The target is endo-polygalacturonase from Diabrotica virgifera virgifera.

Target sequence: MVFNGIKCTGSHGLSFSAGSNTNDHAKYATINNITFSNCELKDGAIGIHVKTKRGTGLITNVTYDHITMTGMQKDGIYINQDYGDVGNTTRDFQITNLKVSNVEGSIHGKGARAVHIVCNDKKCANWQWSNIDISGGAKDYCNFHPTGFDC

Starting binder: MTIEIEAPFGPGVRLKIVENTLIIRKSDGREVRYELEKVAKIERIDDKTLEVTLKDGTRHRIRI

A model of the two together, with the target as the first chain:
């Protein structure tokens, strides 16, 4: 599935979520083969946002390429296995083969981070990131380190 | 399980994926729906037009 030439203004950006706010872990979930290319984001909250809650599953073969973001009010790129205020997430979703390339722009807001990664290193693998240039904000946070990106 | 992808296009346009359904909400509030596994690509081809390409090669143009 390819999303090409998308423009977003004043919203959550290029985001998706998996899992549940409940303790019901009845189903394994899969997200596979999604591409966002040549997209422009303006004045939103977060530019690129991958979210997982309670449950297990696989997010794989996801690509963000040639993404421009300006005037973002929160993080530029936020990968978060602990989404939804669920105090006992196990960070159990696998997130593999996440490619992020040619991302540029700016964020504003003192607490905003250009890159913010919260991912269990036993569940996250093969992230190939390159050519990331997001200005503004506070220091990056990464508890898991993509290949090709220093944070 | 719910998969939600939210990528708003310009004023009044919204794009969601809920389960196996791709939902395009146009600026007038009307919705166009596709079975996700039959869709190959969504492309903005000009300021007012989206093009949905299905896996069988069929193309649908949606004025937004």

Every structure here, and every verdict on whether binding rises, falls or holds, is computed rather than measured.

## Variant 1

Problem: Does Met1Gln + Glu4Lys + Ala7Met weaken or strengthen the starting binder's grip?

Solution: It is predicted to weaken it. Gln1 keeps methionine's contact with target Ala29, and Lys4, like the glutamate, only grazes the target. In the binder's first strand, Met7 reaches target Phe3, Ile6, Cys8, Leu14 and Phe36, far beyond alanine's range. These contacts do not explain the decline. The starting binder remains the current lead.

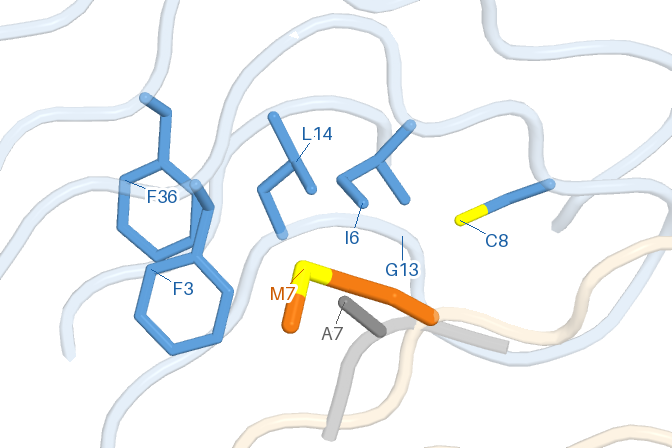
Ala7Met beside target Phe3, Cys8, Leu14 and Phe36, with the old side chain gray, the new one orange and target residues blue. Each close-up shows one of several predicted models, with close polar atoms joined by dashes; the text counts only contacts that most of the models share.

## Variant 2

Problem: Does Ile5Leu + Ile42Val + Arg44Gln impair binding?

Solution: No, predicted binding improves, and this becomes the current lead. In the binder's fifth strand, Arg44 sat near target Lys7, another positive charge. Neutral Gln44 hydrogen-bonds to that lysine's backbone and plausibly relieves repulsion. Val42 gives up target Met1 but keeps Phe3 and the backbone bonds to Val2 and Asn4, while Leu5 leaves target Phe36 and brushes Ser15 and Phe16. No single substitution can take the credit.

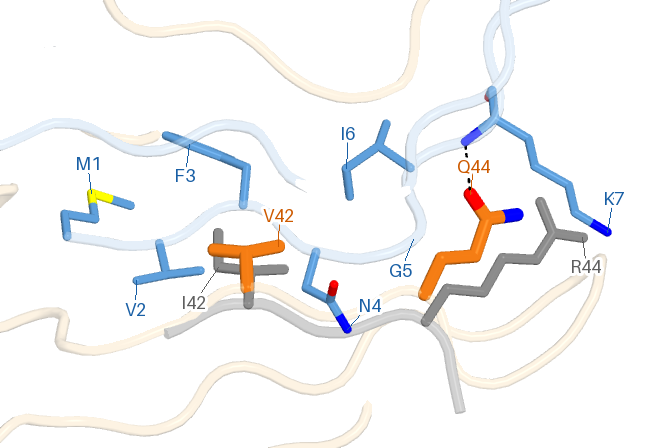
Ile42Val and Arg44Gln along target Met1 to Lys7.

## Variant 3

Problem: Suppose Glu6Leu + Gly12Arg is introduced. What happens to binding?

Solution: Probably little, the model says, so the current lead stays. Leu6 rests against target Ser11, giving up glutamate's contact with His12 and salt bridge to Lys51, which suggests the bridge is dispensable. Binder loop position 12 makes no lasting contact either way.

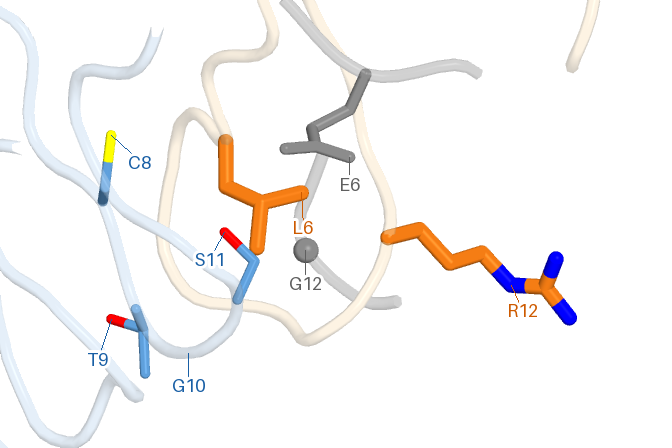
Glu6Leu and Gly12Arg with target Cys8 to Ser11, the old binder overlaid on the new pose.

## Variant 4

Problem: How would you rate Glu4Arg + Leu22Ala + Ala40Leu?

Solution: Very harmful, by prediction, and it is discarded. Shortening Leu22 in the binder's third strand removes its contact with target Phe3, a possible cost. Arg4 skims target His12, Gly13 and Ser15 instead of Ser15 to Ser17, and Leu40 merely keeps alanine's backbone bond to target Val2.

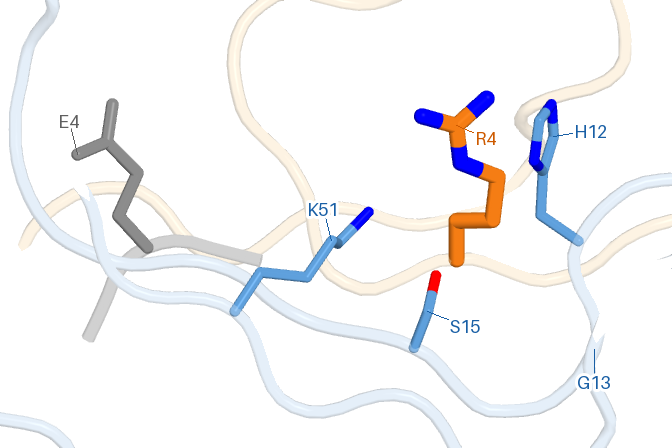
Glu4Arg near target His12, Gly13, Ser15 and Lys51, the old binder overlaid on the new pose.

## Variant 5

Problem: Will Ile3Met + Val39Ile + Lys41Tyr let the binder engage more strongly?

Solution: No, far less strongly in the model, so the current lead stands. The binder's loop residue 3 adds target Ile34 to Phe16 and Ile31, residue 39 still meets target Met1, and residue 41 still meets Val2. Nothing in these contacts accounts for the drop.

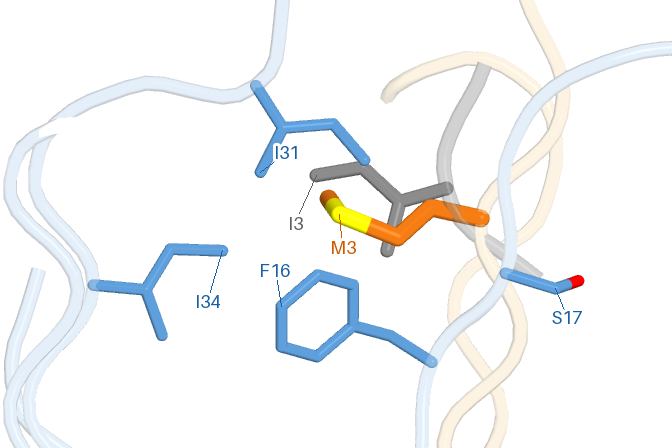
Ile3Met beside target Phe16, Ile31 and Ile34.

## Variant 6

Problem: Does Leu5Ser + Pro11Trp + Asp47Glu loosen or tighten the grip?

Solution: It is predicted to loosen it, and is set aside. The binder shifts, and small, polar Ser5 grazes target Cys8 where leucine brushed Ser15 and Phe16. Glu47, despite keeping the negative charge, loses the loop's salt bridge to target Lys7. Either change could matter. Trp11, like proline, finds no stable partner.

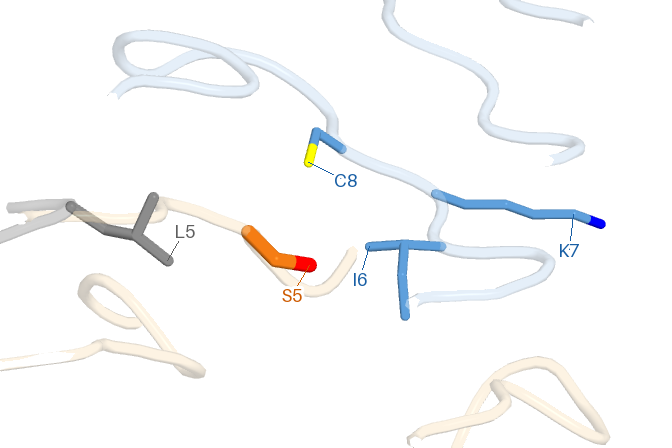
Leu5Ser with target Ile6, Lys7 and Cys8, the old binder overlaid on the new pose.

## Variant 7

Problem: Is binding impaired by Glu4Lys + Phe9Leu?

Solution: No, it is predicted to improve, and both substitutions enter the current lead. Lys4 forms a backbone bond with target Ser17, which glutamate only skimmed. Leu9 lightly touches target Ile6 to Thr9, where phenylalanine had no steady hold. Binder Glu6 and Pro8 also gain backbone bonds to target Ser15 and Thr9, so the first strand probably pairs better with the target.

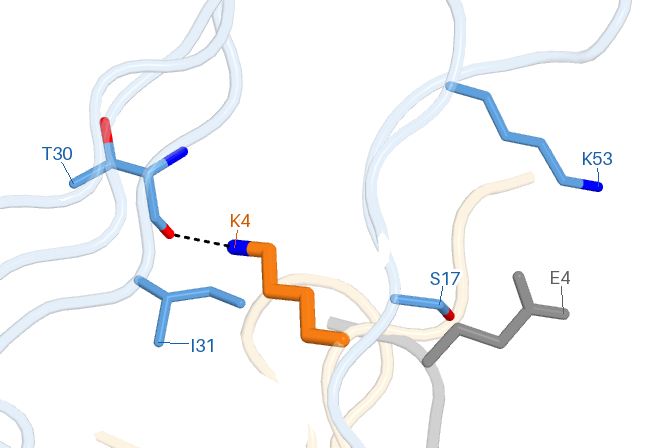
Glu4Lys near target Ser17, Thr30, Ile31 and Lys53.

## Variant 8

Problem: If Ala7Gly + Val39Leu goes in, what becomes of binding?

Solution: It is predicted to weaken greatly, and neither substitution is kept. Leu39 still contacts target Met1. Gly7 grazes target Cys8 and Ser11 rather than Cys8, Gly13 and Leu14, and the binder's backbone bonds to target Ser15 and Ser17 disappear. Glycine's flexibility may unsettle the strand.

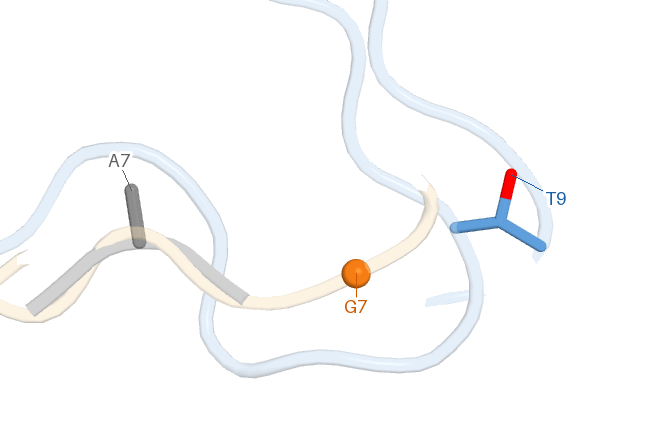
Ala7Gly with target Thr9, the old binder overlaid on the new pose.

## Variant 9

Problem: How does Leu5Ala + Leu15Glu + Val42Thr rate?

Solution: Severely harmful, by prediction, so the current lead stays. Binder Leu5 lay against target Phe16 and Phe36, Leu15 against Phe3 and Ile6, and Val42 against Phe3. Smaller or more polar replacements plausibly suit this oily surface poorly, but the model cannot place the variant reliably, so its contacts are unknown.

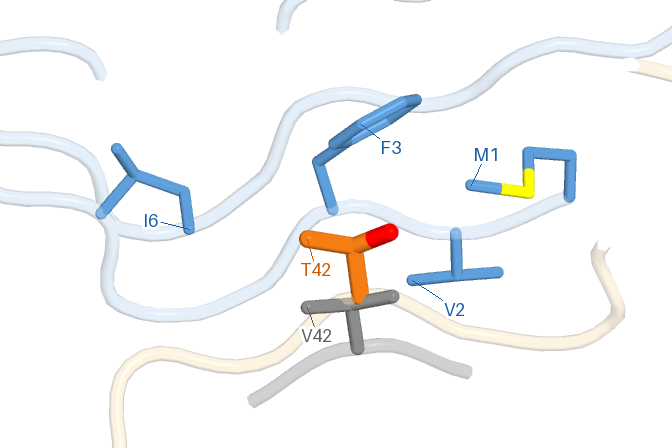
Val42Thr with target Met1, Val2, Phe3 and Ile6.

## Variant 10

Problem: Will Met1Gln + Ala7Met make the binder engage more strongly?

Solution: Yes, the model says, and this becomes the current lead. Gln1 meets target Lys27, where methionine had no steady partner. Met7 replaces alanine's light touches with packing against target Phe3, Cys8, Leu14 and Phe36, a largely hydrophobic patch suited to a long, flexible side chain. Both substitutions appeared in the weaker variant 1, so their value seems to depend on the surrounding sequence.

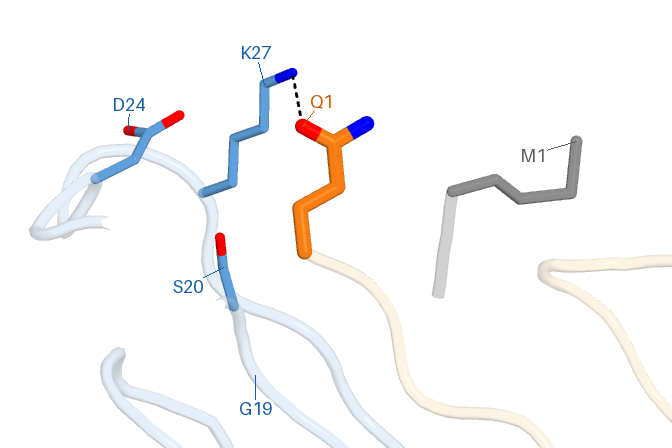
Met1Gln near target Gly19, Ser20, Asp24 and Lys27, the old binder overlaid on the new pose.

## Variant 11

Problem: Does Leu5Tyr + Gly10Leu + Asp47Asn weaken or strengthen the hold?

Solution: It weakens the predicted hold and is dropped. Tyr5 keeps target Phe16 and Phe36 but trades Phe3 and Ser15 for Ile34. Leu10 loses glycine's slight touch on target Thr9. Uncharged Asn47 cannot form the salt bridge to target Lys7, whose loss also accompanied the decline in variant 6.

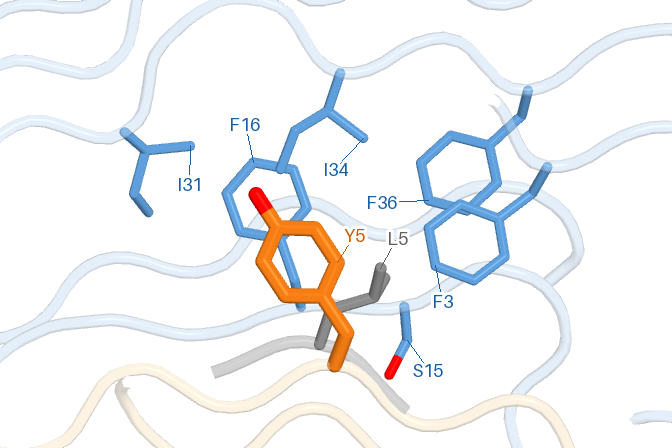
Leu5Tyr among target Phe3, Phe16, Ile34 and Phe36.

## Variant 12

Problem: Does Thr2Leu + Glu6Thr harm binding?

Solution: No, predicted binding is left about the same, and the current lead is retained. Where threonine skimmed target Ser17 to Gly19 and Ala29, Leu2 meets target Lys27. Binder Gln1 loses that contact, so the two may offset each other. Thr6 keeps the backbone bond to target Ser15.

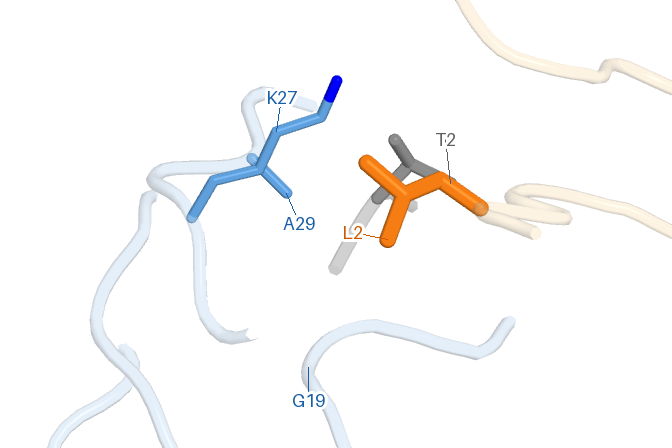
Thr2Leu near target Gly19, Lys27 and Ala29.

## Variant 13

Problem: Suppose Lys41Trp + Val42Leu + Gln44Arg is introduced. How does binding respond?

Solution: It is predicted to fall steeply, so the current lead stands. Trp41 adds target Asn4 to Val2, and Leu42 keeps valine's contacts. Arg44 loses target Ile6 and returns a positive charge beside Lys7, while binder residue 6 loses its bond to target Ser15. Added bulk or repulsion could be responsible.

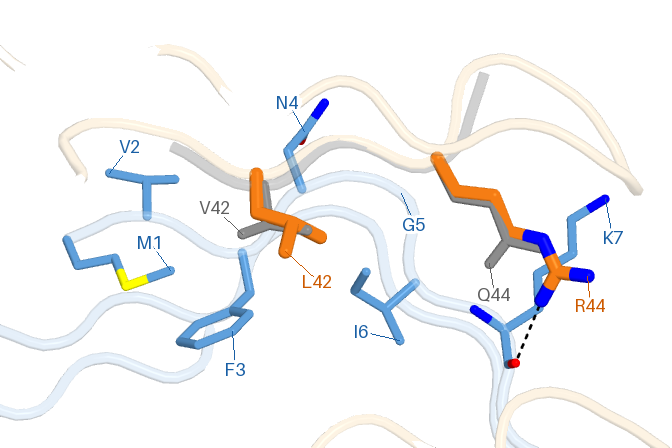
Val42Leu and Gln44Arg along target Met1 to Lys7.

## Variant 14

Problem: How would you rate Glu6Thr + Pro8His?

Solution: Beneficial, by prediction, and it becomes the current lead. His8 keeps proline's backbone bond to target Thr9, adds one to His12, and lies against the loop side of the site, from Gly10 to His12. Unlike proline, histidine has a backbone NH to donate, which may help. Thr6 keeps its bond to target Ser15 and gains contact with His12. Glu6Thr was part of the neutral variant 12, hinting that His8 matters more.

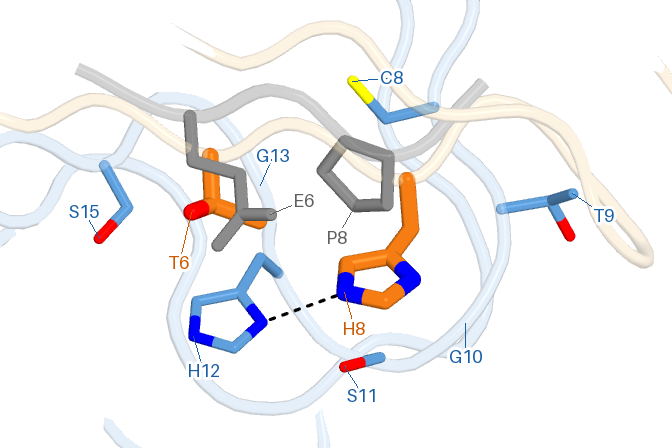
Pro8His and Glu6Thr beside target Thr9, Ser11, His12 and Ser15.

## Variant 15

Problem: Will Thr2Phe + Val42Tyr let the binder hold on more strongly?

Solution: No, much less strongly in the model, and it is discarded. Phe2, like threonine, barely reaches the target. Tyr42 adds target Ile6 to Phe3, but binder Leu5 loses Phe3 and Thr6 loses both His12 and Ser15. The larger ring may crowd the first strand.

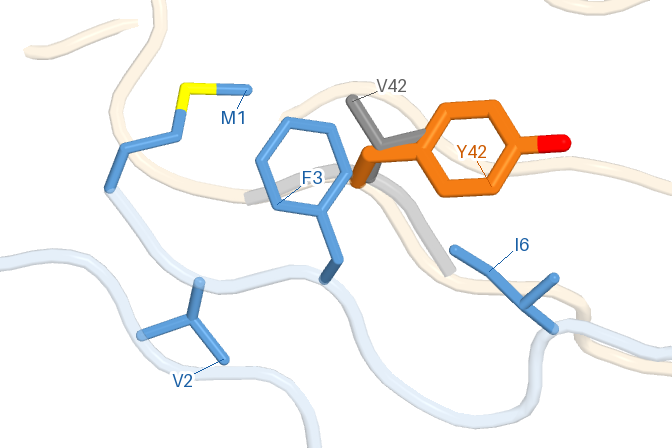
Val42Tyr beside target Met1, Val2, Phe3 and Ile6.

## Variant 16

Problem: Does Gln1Met + Met7Leu slacken or firm up the grip?

Solution: It is predicted to slacken it, so the current lead stays. Met1 only brushes target Thr30, whereas glutamine rested on Ala29. Leu7 keeps target Phe3 and Leu14 but misses Cys8 and Phe36, perhaps because it is shorter and branched. The binder also loses backbone bonds to target His12 and Ser15.

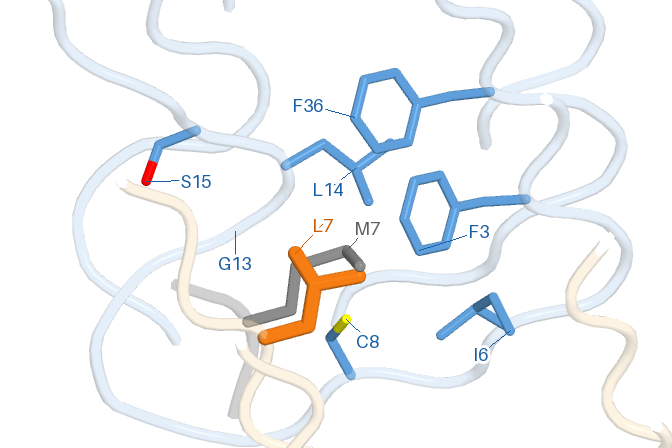
Met7Leu among target Phe3, Cys8, Leu14 and Phe36.

## Variant 17

Problem: Does Leu9Ser + Ile17Leu impair binding?

Solution: Yes, predicted binding is badly impaired, and neither substitution is kept. Ser9 exchanges hydrophobic contact with target Ile6 for a hydrogen bond to the Lys7 backbone. In the second strand, Leu17 sits more fully on target Phe3, but binder Leu5 loses Phe3, and His8 loses its bond to target His12. The new contacts apparently do not compensate.

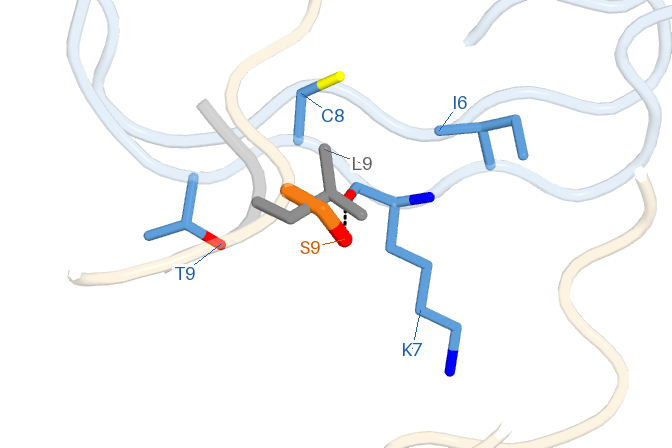
Leu9Ser beside target Ile6 to Thr9.

## Variant 18

Problem: What happens to binding if Met7Ser + His8Val is introduced?

Solution: It is predicted to weaken sharply, and the current lead stands. Ser7 hydrogen-bonds to the backbone of target Gly13 but abandons Phe3, Cys8, Leu14 and Phe36. Val8 keeps both backbone bonds yet loses target Gly10 and Ser11. Lost side-chain packing is the likely cost.

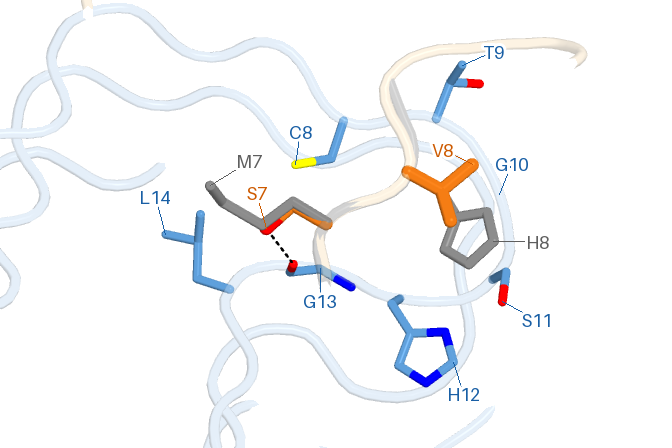
His8Val and Met7Ser along target Cys8 to Leu14.

## What the target wants

The best design is variant 14, predicted to bind far better than the start, with a confidently modelled interface.

Final binder: QTIKLTMHLGPGVRLKIVENTLIIRKSDGREVRYELEKVAKVEQIDDKTLEVTLKDGTRHRIRI

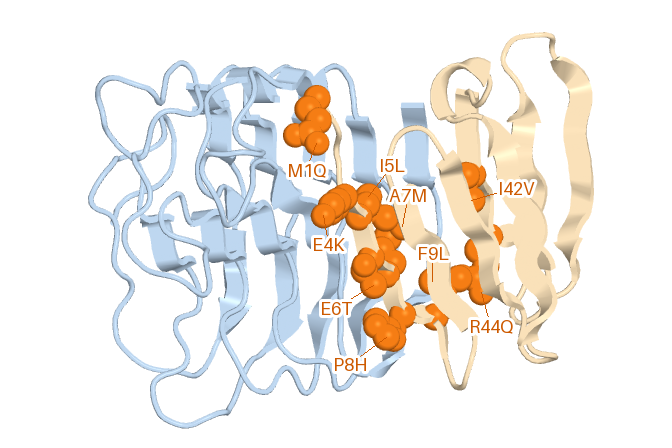
The final complex, with the target pale blue, the binder pale orange and side chains that differ from the start as orange spheres.

The predictions favor two binder strands paired with the target through backbone bonds. Binder residues 4, 6 and 8 bond to target Ser17, Ser15, His12 and Thr9, while residues 40, 42 and 44 bond to target Val2, Asn4 and Lys7.

They also favor well-fitted hydrophobic side chains: binder Leu5 and Met7 against target Phe3 and Phe36, Leu9 and Leu15 against Ile6, and compact Val42 against Phe3. Histidine at binder position 8 suits the target's Gly10 to His12 stretch, and target Lys7 appears best met by neutral Gln44 and negatively charged Asp47.

The predictions argue against small or polar replacements at the hydrophobic positions, glycine at 7, extra bulk at 41 or 42, arginine at 44, and losing the salt bridge at 47. Every variant combined substitutions, so each of these preferences is an inference.